Scientist: The target is the nitrile hydratase beta subunit from Enterobacterales, or possibly one domain of it. Its site spans strands, loops and short helical stretches, and the binder is a helical minibinder of 88 residues.

Target sequence: MKPTSLKPGQRVVIAPEFGTEVERGTFIRRVPRYYGKPAYCIVRVDGYAGLHGEDDLGDTHYSDYAVSRRFQLEGKNNG

Starting binder: SQAIRDAFKLVKIAERHFKQALAILPESAIKTLKNVDKLKTLIAQFEKAAKAGDEKQILRLSQQIPATMAKFVEEAEEAAHKVEKAHQ

A model of the two together, with the target as the first chain:
């Protein structure tokens, strides 16, 4: 899906790059490209919350490429 | 046990860092990294050991994965610098 189409608070399912387990999370925001640093999306991943203590909300960076290839909106399969 | 819980936490931390590093590198740079496939394999082996309840393998991989991740981080940082220089 297009990274720029995501809105804060949307729930996403992220296909694994390896293995078989999907990850689930909440889209926070996209950080645009800045002086040679590529754009990336911040996702609050359920499985990483609390991993480094109570201040760790599980925010994880995903490239625009990863979003375009591996992201789906949660619950989209039912019309 | 506490040792098994610590092993899962260490592997999850390494997995998260691995995914984040892969998110910021172009595919051409990723192909030059020697430890990408090794880490993918070790993490898959850890998942299998976890499902099987193989505590000895869980503990062994919990030491192997962070050590390999450290080598990967060094490679990834060097690759990122080369990509940045090429765009200047």
């Amino acid at each position: 899906m297009k990274p720029t189409s995501l809105k804060p608070g949307q729930r996403v399912v992220i296909a694994p790059e390896f293995g078989t387990e999907v990850e689930r999370g909440t889209f926070i925001r996209r950080v645009p490209r800045y002086y040679g640093k590529p754009a990336y999306c911040i996702v609050r991943v359920d499985g990483y919350a609390g991993l480094h203590g109570e201040d760790d909300l599980g925010d994880t960076h995903y490239s625009d490429y990863a979003v375009s290839r591996r992201f789906q909106l949660e619950g989209k399969n039912n019309g | 046990s506490q040792a098994i819980r610590d092993a899962f936490k260490l592997v999850k931390i390494a997995e998260r860092h691995f995914k984040q590093a892969l998110a910021i590198l172009p595919e051409s740079a990723i192909k030059t990294l020697k430890n990408v496939d090794k880490l993918k394999t070790l993490i898959a082996q850890f998942e299998k050991a976890a499902k099987a309840g193989d505590e000895k393998q869980i503990l062994r991989l919990s030491q192997q994965i962070p050590a390999t991740m450290a080598k990967f981080v060094e490679e990834a940082e060097e690759a990122a610098h080369k990509v940045e220089k090429a765009h200047q």

Colleague: Every structure and outcome we discuss is computed, and none is measured in an experiment.

Scientist: Rank Glu15Phe + Arg16Ser against the start: which binds more strongly?

Colleague: The start is predicted to, so it stays. In the binder's first helix, Glu15 sits near the like-charged target Glu23, while Arg16 forms a salt bridge with target Asp56 and a hydrogen bond to the Asp59 backbone. The variant cannot be placed reliably. Losing arginine may outweigh any relief from repulsion, but the two effects aren't separated here.

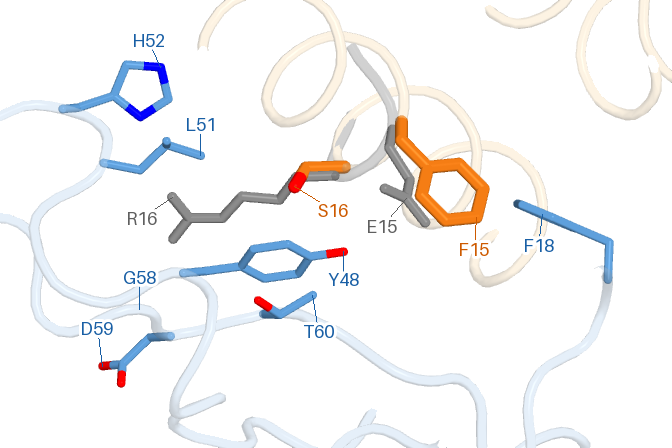
Glu15Phe + Arg16Ser is laid onto the earlier pose near target Phe18, Tyr48 and Asp59, with old side chains gray, new ones orange and target residues blue. Only one of the repeated predictions is pictured each time, with dashes for its possible hydrogen bonds; the text follows the consensus of the predictions, so the two can differ.

Scientist: What happens to binding with Lys9Arg?

Colleague: It is predicted to deteriorate. Lys9, early in the first helix, rests against target Leu51, and with arginine the pose becomes uncertain. Both are positive, so the broader tip may simply fit less well.

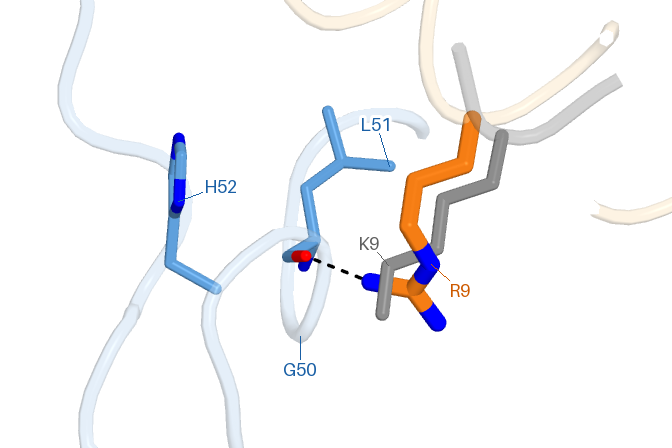
Lys9Arg is shown with target Gly50, Leu51 and His52.

Scientist: I need a binder at least as good as the start. Does Ala23Gln + Lys40Arg clear that bar?

Colleague: No, it falls short in the prediction. Binder Ala23 nestles against target His61, Tyr62 and Ser63, while Lys40, in the third helix, meets target Phe18. The new contacts are uncertain. Glutamine could crowd the strand, though either change may be responsible.

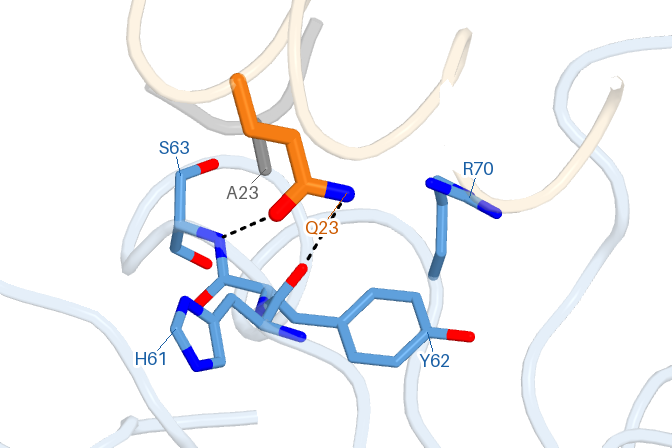
Ala23Gln is shown with target His61, Tyr62, Ser63 and Arg70.

Scientist: Claim: Ala23Gly + Lys51Ser binds better than the start. Agree or disagree?

Colleague: Disagree; it is expected to bind worse, with no dependable pose. Glycine removes the methyl group facing the target strand and tends to loosen helices. Serine shortens a third-helix side chain that only grazes target Thr20. Neither can be singled out.

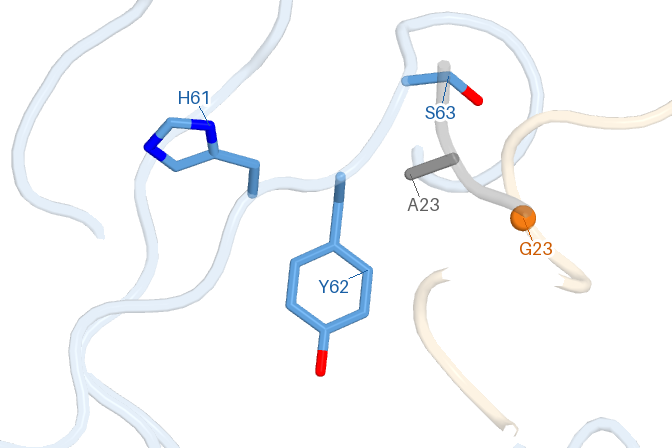
Ala23Gly is shown with target His61, Tyr62 and Ser63.

Scientist: Gain, loss or no change from Ile43Phe?

Colleague: A predicted gain, making this the best design so far. This third-helix position touches target Phe18 before and after, and an aromatic ring plausibly offers it a broader surface. Elsewhere, binder Glu15 gains a hydrogen bond to target Tyr48, while binder Lys40 and Glu47 now meet target Glu17 and Thr20, respectively.

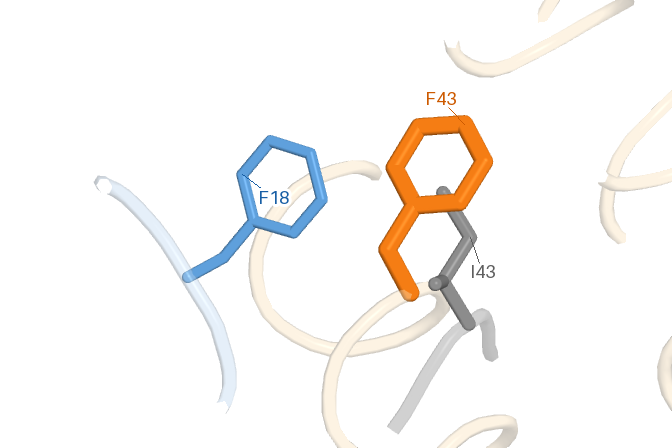
Ile43Phe is shown beside target Phe18.

Scientist: Does adding Gln20Leu outperform that design?

Colleague: No, they are predicted to perform alike, so Gln20 stays. From the first helix, glutamine touches target Thr60, and leucine also reaches His61. However, binder Lys19 loses contact with target Phe18, and binder Ala23 with target Ser63, which may cancel the benefit.

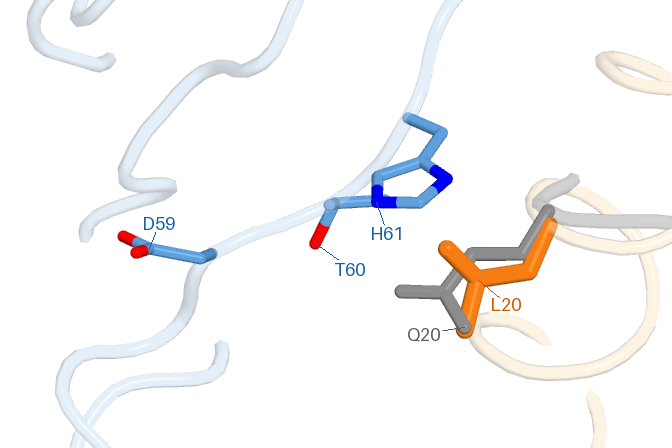
Gln20Leu is shown with target Asp59, Thr60 and His61.

Scientist: Rank Arg16Ser + Ala23His against the best design so far.

Colleague: The existing design is predicted to bind far more strongly. Serine cannot replace arginine's salt bridge to target Asp56, and histidine puts a ring where alanine sits close to the target strand. Both could hurt, but the candidate has no trustworthy pose to check.

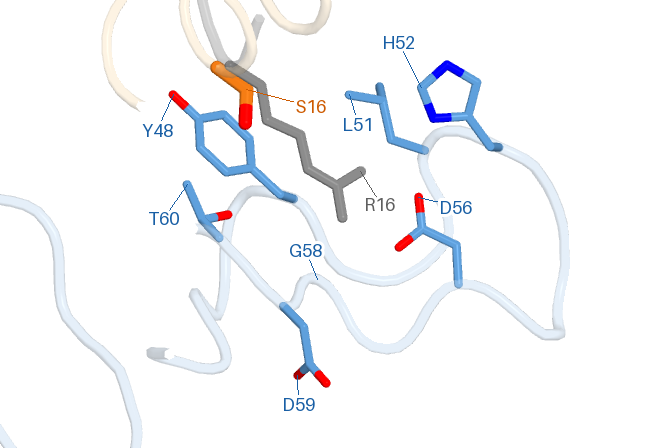
Arg16Ser is laid onto the earlier pose near target Tyr48, Asp56 and Asp59.

Scientist: What happens when the binder carries Phe18Ser?

Colleague: Predicted binding deteriorates sharply. The binder's Phe18, in the first helix, leans against the target's own Phe18. The serine variant has no clear placement, and a small polar group presumably cannot stand in for that hydrophobic ring.

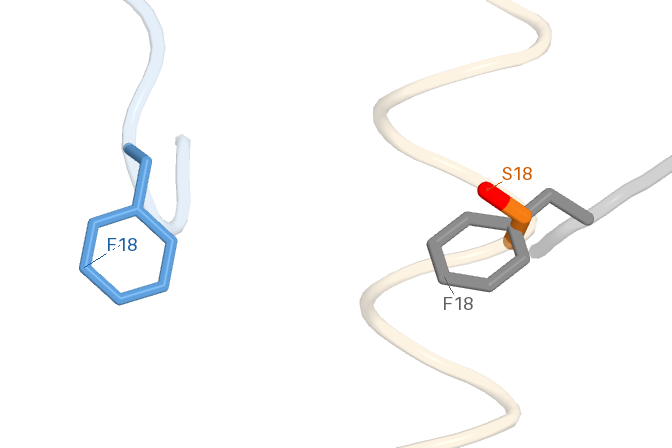
The binder's Phe18Ser is shown beside target Phe18.

Scientist: Does Arg16Lys at least match the best design so far?

Colleague: No, it is predicted to fall far short, and its pose is unresolved. Arginine lies along target Tyr48 and Gly58 while bonding to Asp56 and the Asp59 backbone. Lysine keeps the charge, which suggests that arginine's reach and flat, hydrogen-bonding tip matter too.

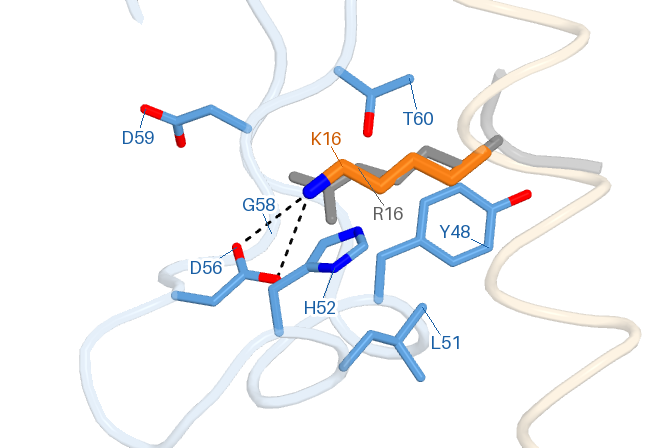
Arg16Lys is shown with target Tyr48, Asp56, Gly58 and Asp59.

Scientist: Claim: Lys19Tyr improves binding. Do you agree?

Colleague: I disagree; computed binding is far worse. Lys19, in the first helix, pairs with target Glu23, hydrogen-bonds to Tyr48 and touches the target's Phe18 and Tyr62. Tyrosine's contacts can't be assigned, but losing the charge and adding bulk are likely costs.

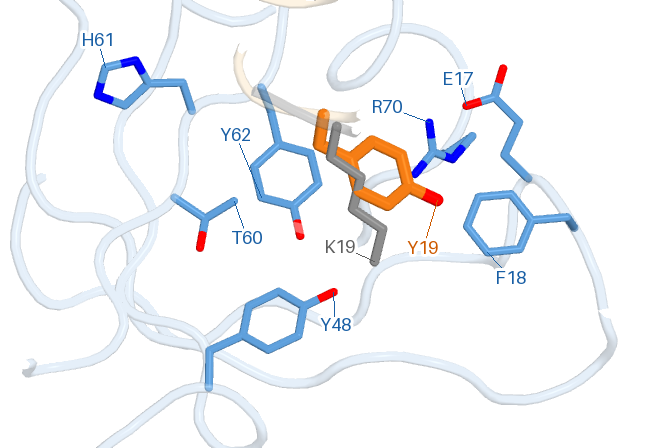
Lys19Tyr is laid onto the earlier pose near target Phe18, Tyr48 and Tyr62.

Scientist: Gain, loss or no change from Ile13Met?

Colleague: Essentially no change is predicted, so Ile13 stays. Either side chain reaches from the first helix to target Leu51 and His52, so flexible methionine seems an adequate hydrophobic substitute. Binder Lys51 loses its salt bridge to target Glu21 without an evident net cost.

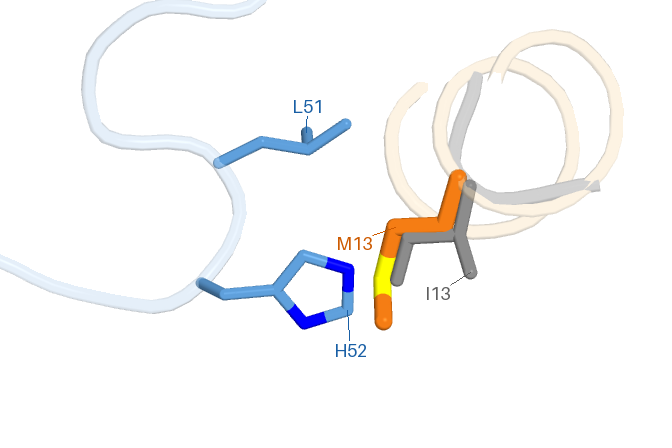
Ile13Met is shown with target Leu51 and His52.

Scientist: Does Glu15Asp outperform the best design so far?

Colleague: No, it is predicted to underperform badly. Glu15 touches target Phe18 and hydrogen-bonds to Tyr48, despite the nearby negative charge of target Glu23. Aspartate leaves the pose in doubt. It may retain the repulsion while being too short for the useful contacts.

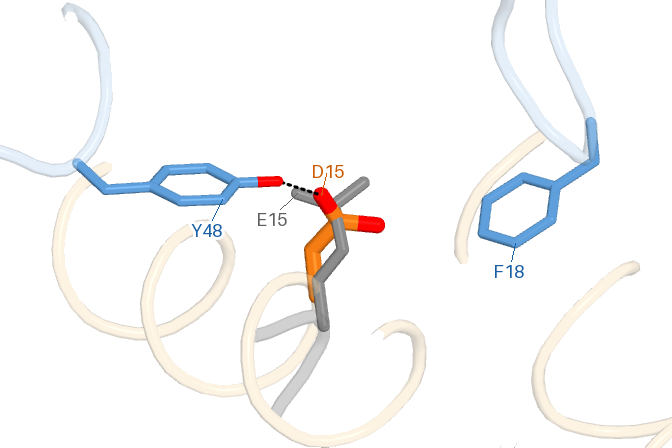
Glu15Asp is shown with target Phe18 and Tyr48.

Scientist: Which binds more strongly, Glu15Gln + Ile24Leu or the best design so far?

Colleague: The candidate appears stronger in the prediction, and both changes carry forward. Gln15 still touches target Phe18 and sheds the repulsion with target Glu23, though the Tyr48 hydrogen bond goes. At the first helix's end, Ile24 only brushes target Pro38, whereas Leu24 meets target Tyr40. Binder Lys51 loses its bridge to target Glu21. This comparison alone cannot divide the credit.

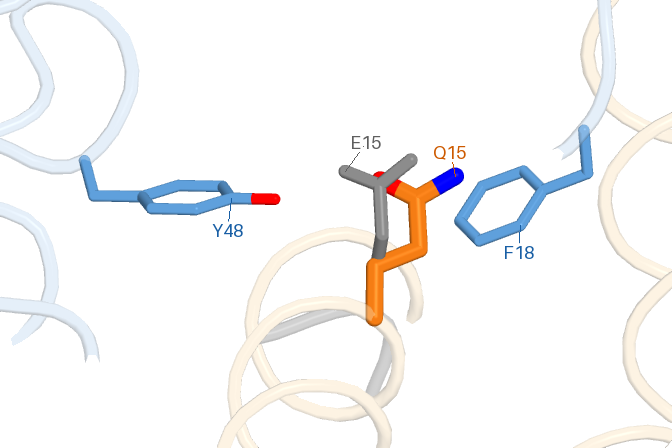
Glu15Gln is shown with target Phe18 and Tyr48.

Scientist: What happens if that design carries Phe43Ile?

Colleague: Binding is expected to deteriorate greatly. Isoleucine still touches target Phe18, but binder Gln15 and Lys19 lose that ring, and binder Leu24 loses target Tyr40. Phe43, which stays, may therefore help seat the wider interface.

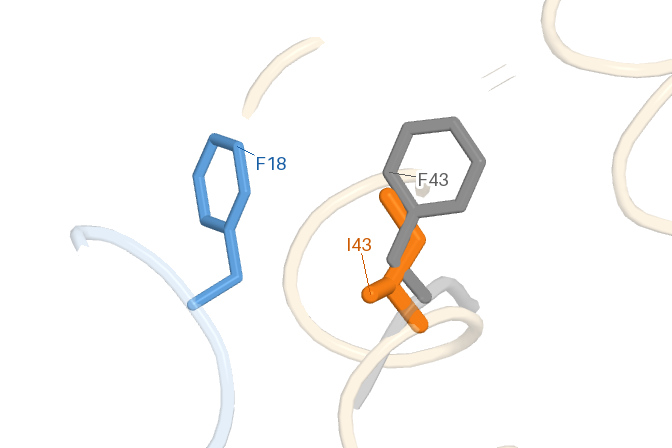
Phe43Ile is shown beside target Phe18.

Scientist: I need to at least equal the best design so far. Does Ile13Leu manage that?

Colleague: No, its predicted binding falls short. Leucine keeps the contacts with target Leu51 and His52, while binder Leu24 loses target Tyr40. Since methionine is tolerated, leucine's particular branching may shift the helix, but the local contacts don't explain the loss.

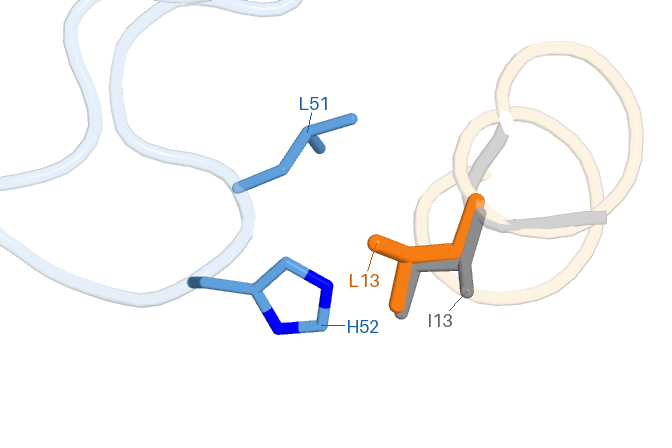
Ile13Leu is shown with target Leu51 and His52.

Scientist: Claim: Arg16Asp + Pro26Glu makes a better binder. Agree or disagree?

Colleague: Disagree; it is modelled as far worse, with no settled pose. Aspartate puts a negative charge where arginine pairs with target Asp56, so repulsion is plausible. Binder Pro26 only skims target Pro38, but replacing a loop proline could also contribute.

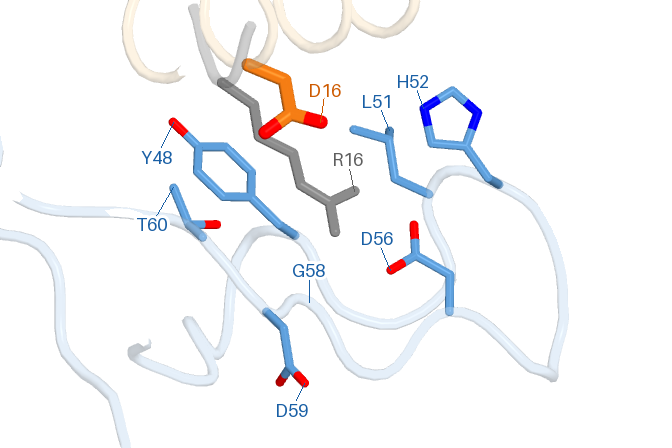
Arg16Asp is laid onto the earlier pose near target Tyr48, Asp56 and Asp59.

Scientist: Gain, loss or no change from Gln20Asn?

Colleague: A computed gain, and it carries forward. Glutamine rests against target Thr60 and His61. Asparagine gives up Thr60 but stays against His61 and hydrogen-bonds to its backbone, so the shorter amide seems better placed for this strand. Binder Lys19 now touches target Thr60, and binder Lys51 regains its bridge to target Glu21.

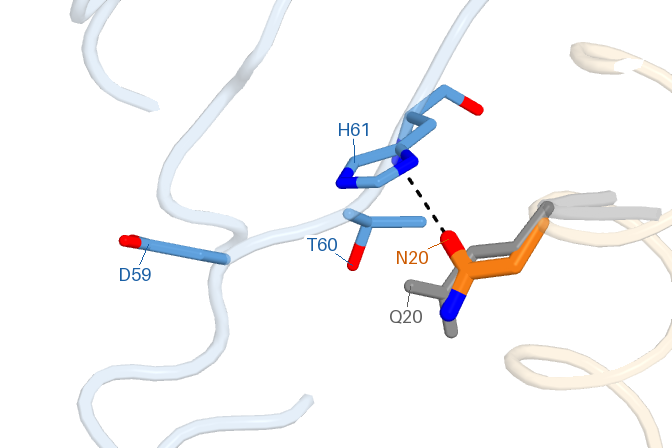
Gln20Asn is shown with target Asp59, Thr60 and His61.

Scientist: Does Leu24Ile outperform this design?

Colleague: No, they are predicted to perform alike, so Leu24 stays. Here leucine only grazes target Pro38 and Tyr40, while isoleucine sits against Tyr40. The tie suggests that Glu15Gln supplies most of the earlier paired gain, although Asn20 is now present too.

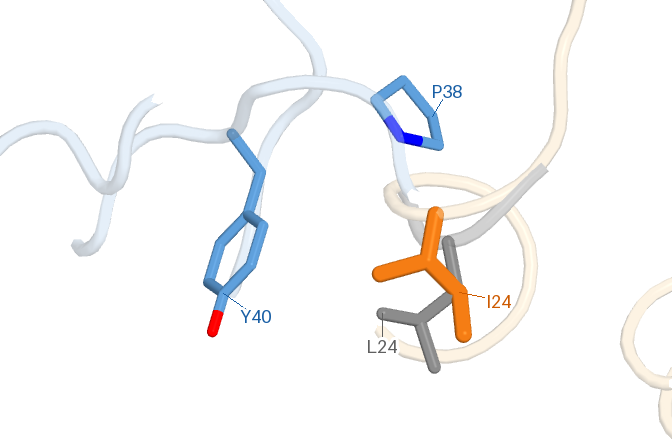
Leu24Ile is shown with target Pro38 and Tyr40.

Scientist: Rank Phe43Arg against the best design so far.

Colleague: The existing design is predicted to bind far more strongly. Arginine still reaches target Phe18, but binder Gln15 and Lys19 lose that contact, and binder Arg16 loses target Thr60. A flexible, charged side chain probably supports this hydrophobic cluster poorly.

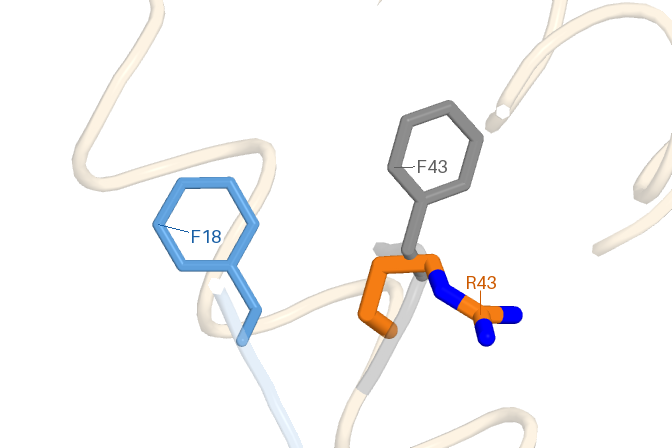
Phe43Arg is shown beside target Phe18.

Scientist: Which design is best overall?

Colleague: The one carrying Glu15Gln + Gln20Asn + Ile24Leu + Ile43Phe. It is predicted to bind far better than the start, with a confidently modelled interface.

Final binder: SQAIRDAFKLVKIAQRHFKNALALLPESAIKTLKNVDKLKTLFAQFEKAAKAGDEKQILRLSQQIPATMAKFVEEAEEAAHKVEKAHQ

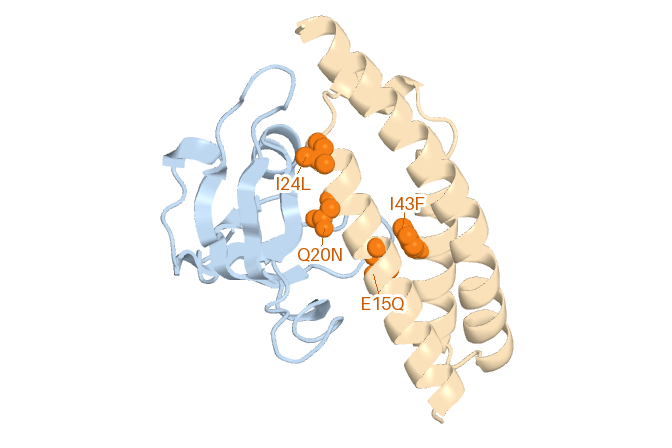
The whole final complex shows the target in pale blue and the binder in pale orange, with side chains that differ from the start as orange spheres.

Scientist: What does this target want from a binder?

Colleague: The predictions favor aromatic rings at binder positions 18 and 43 around target Phe18, joined by neutral Gln15 near the acidic target Glu23. They favor binder Arg16 for target Asp56 and the Asp59 backbone, and binder Lys19 for target Glu23 and Tyr48. Along the target's His61 strand, they favor the short amide of Asn20 and the small methyl of Ala23, although position 23 is only varied in pairs. Target Leu51 suits binder Lys9 and isoleucine or methionine at 13, while position 24 accepts leucine or isoleucine.

In the binder, they argue against giving up either ring, replacing Arg16 or Lys19, or putting aspartate at 15. They also caution against assuming that similar side chains are interchangeable, since Lys9Arg, Ile13Leu and Arg16Lys all weaken predicted binding.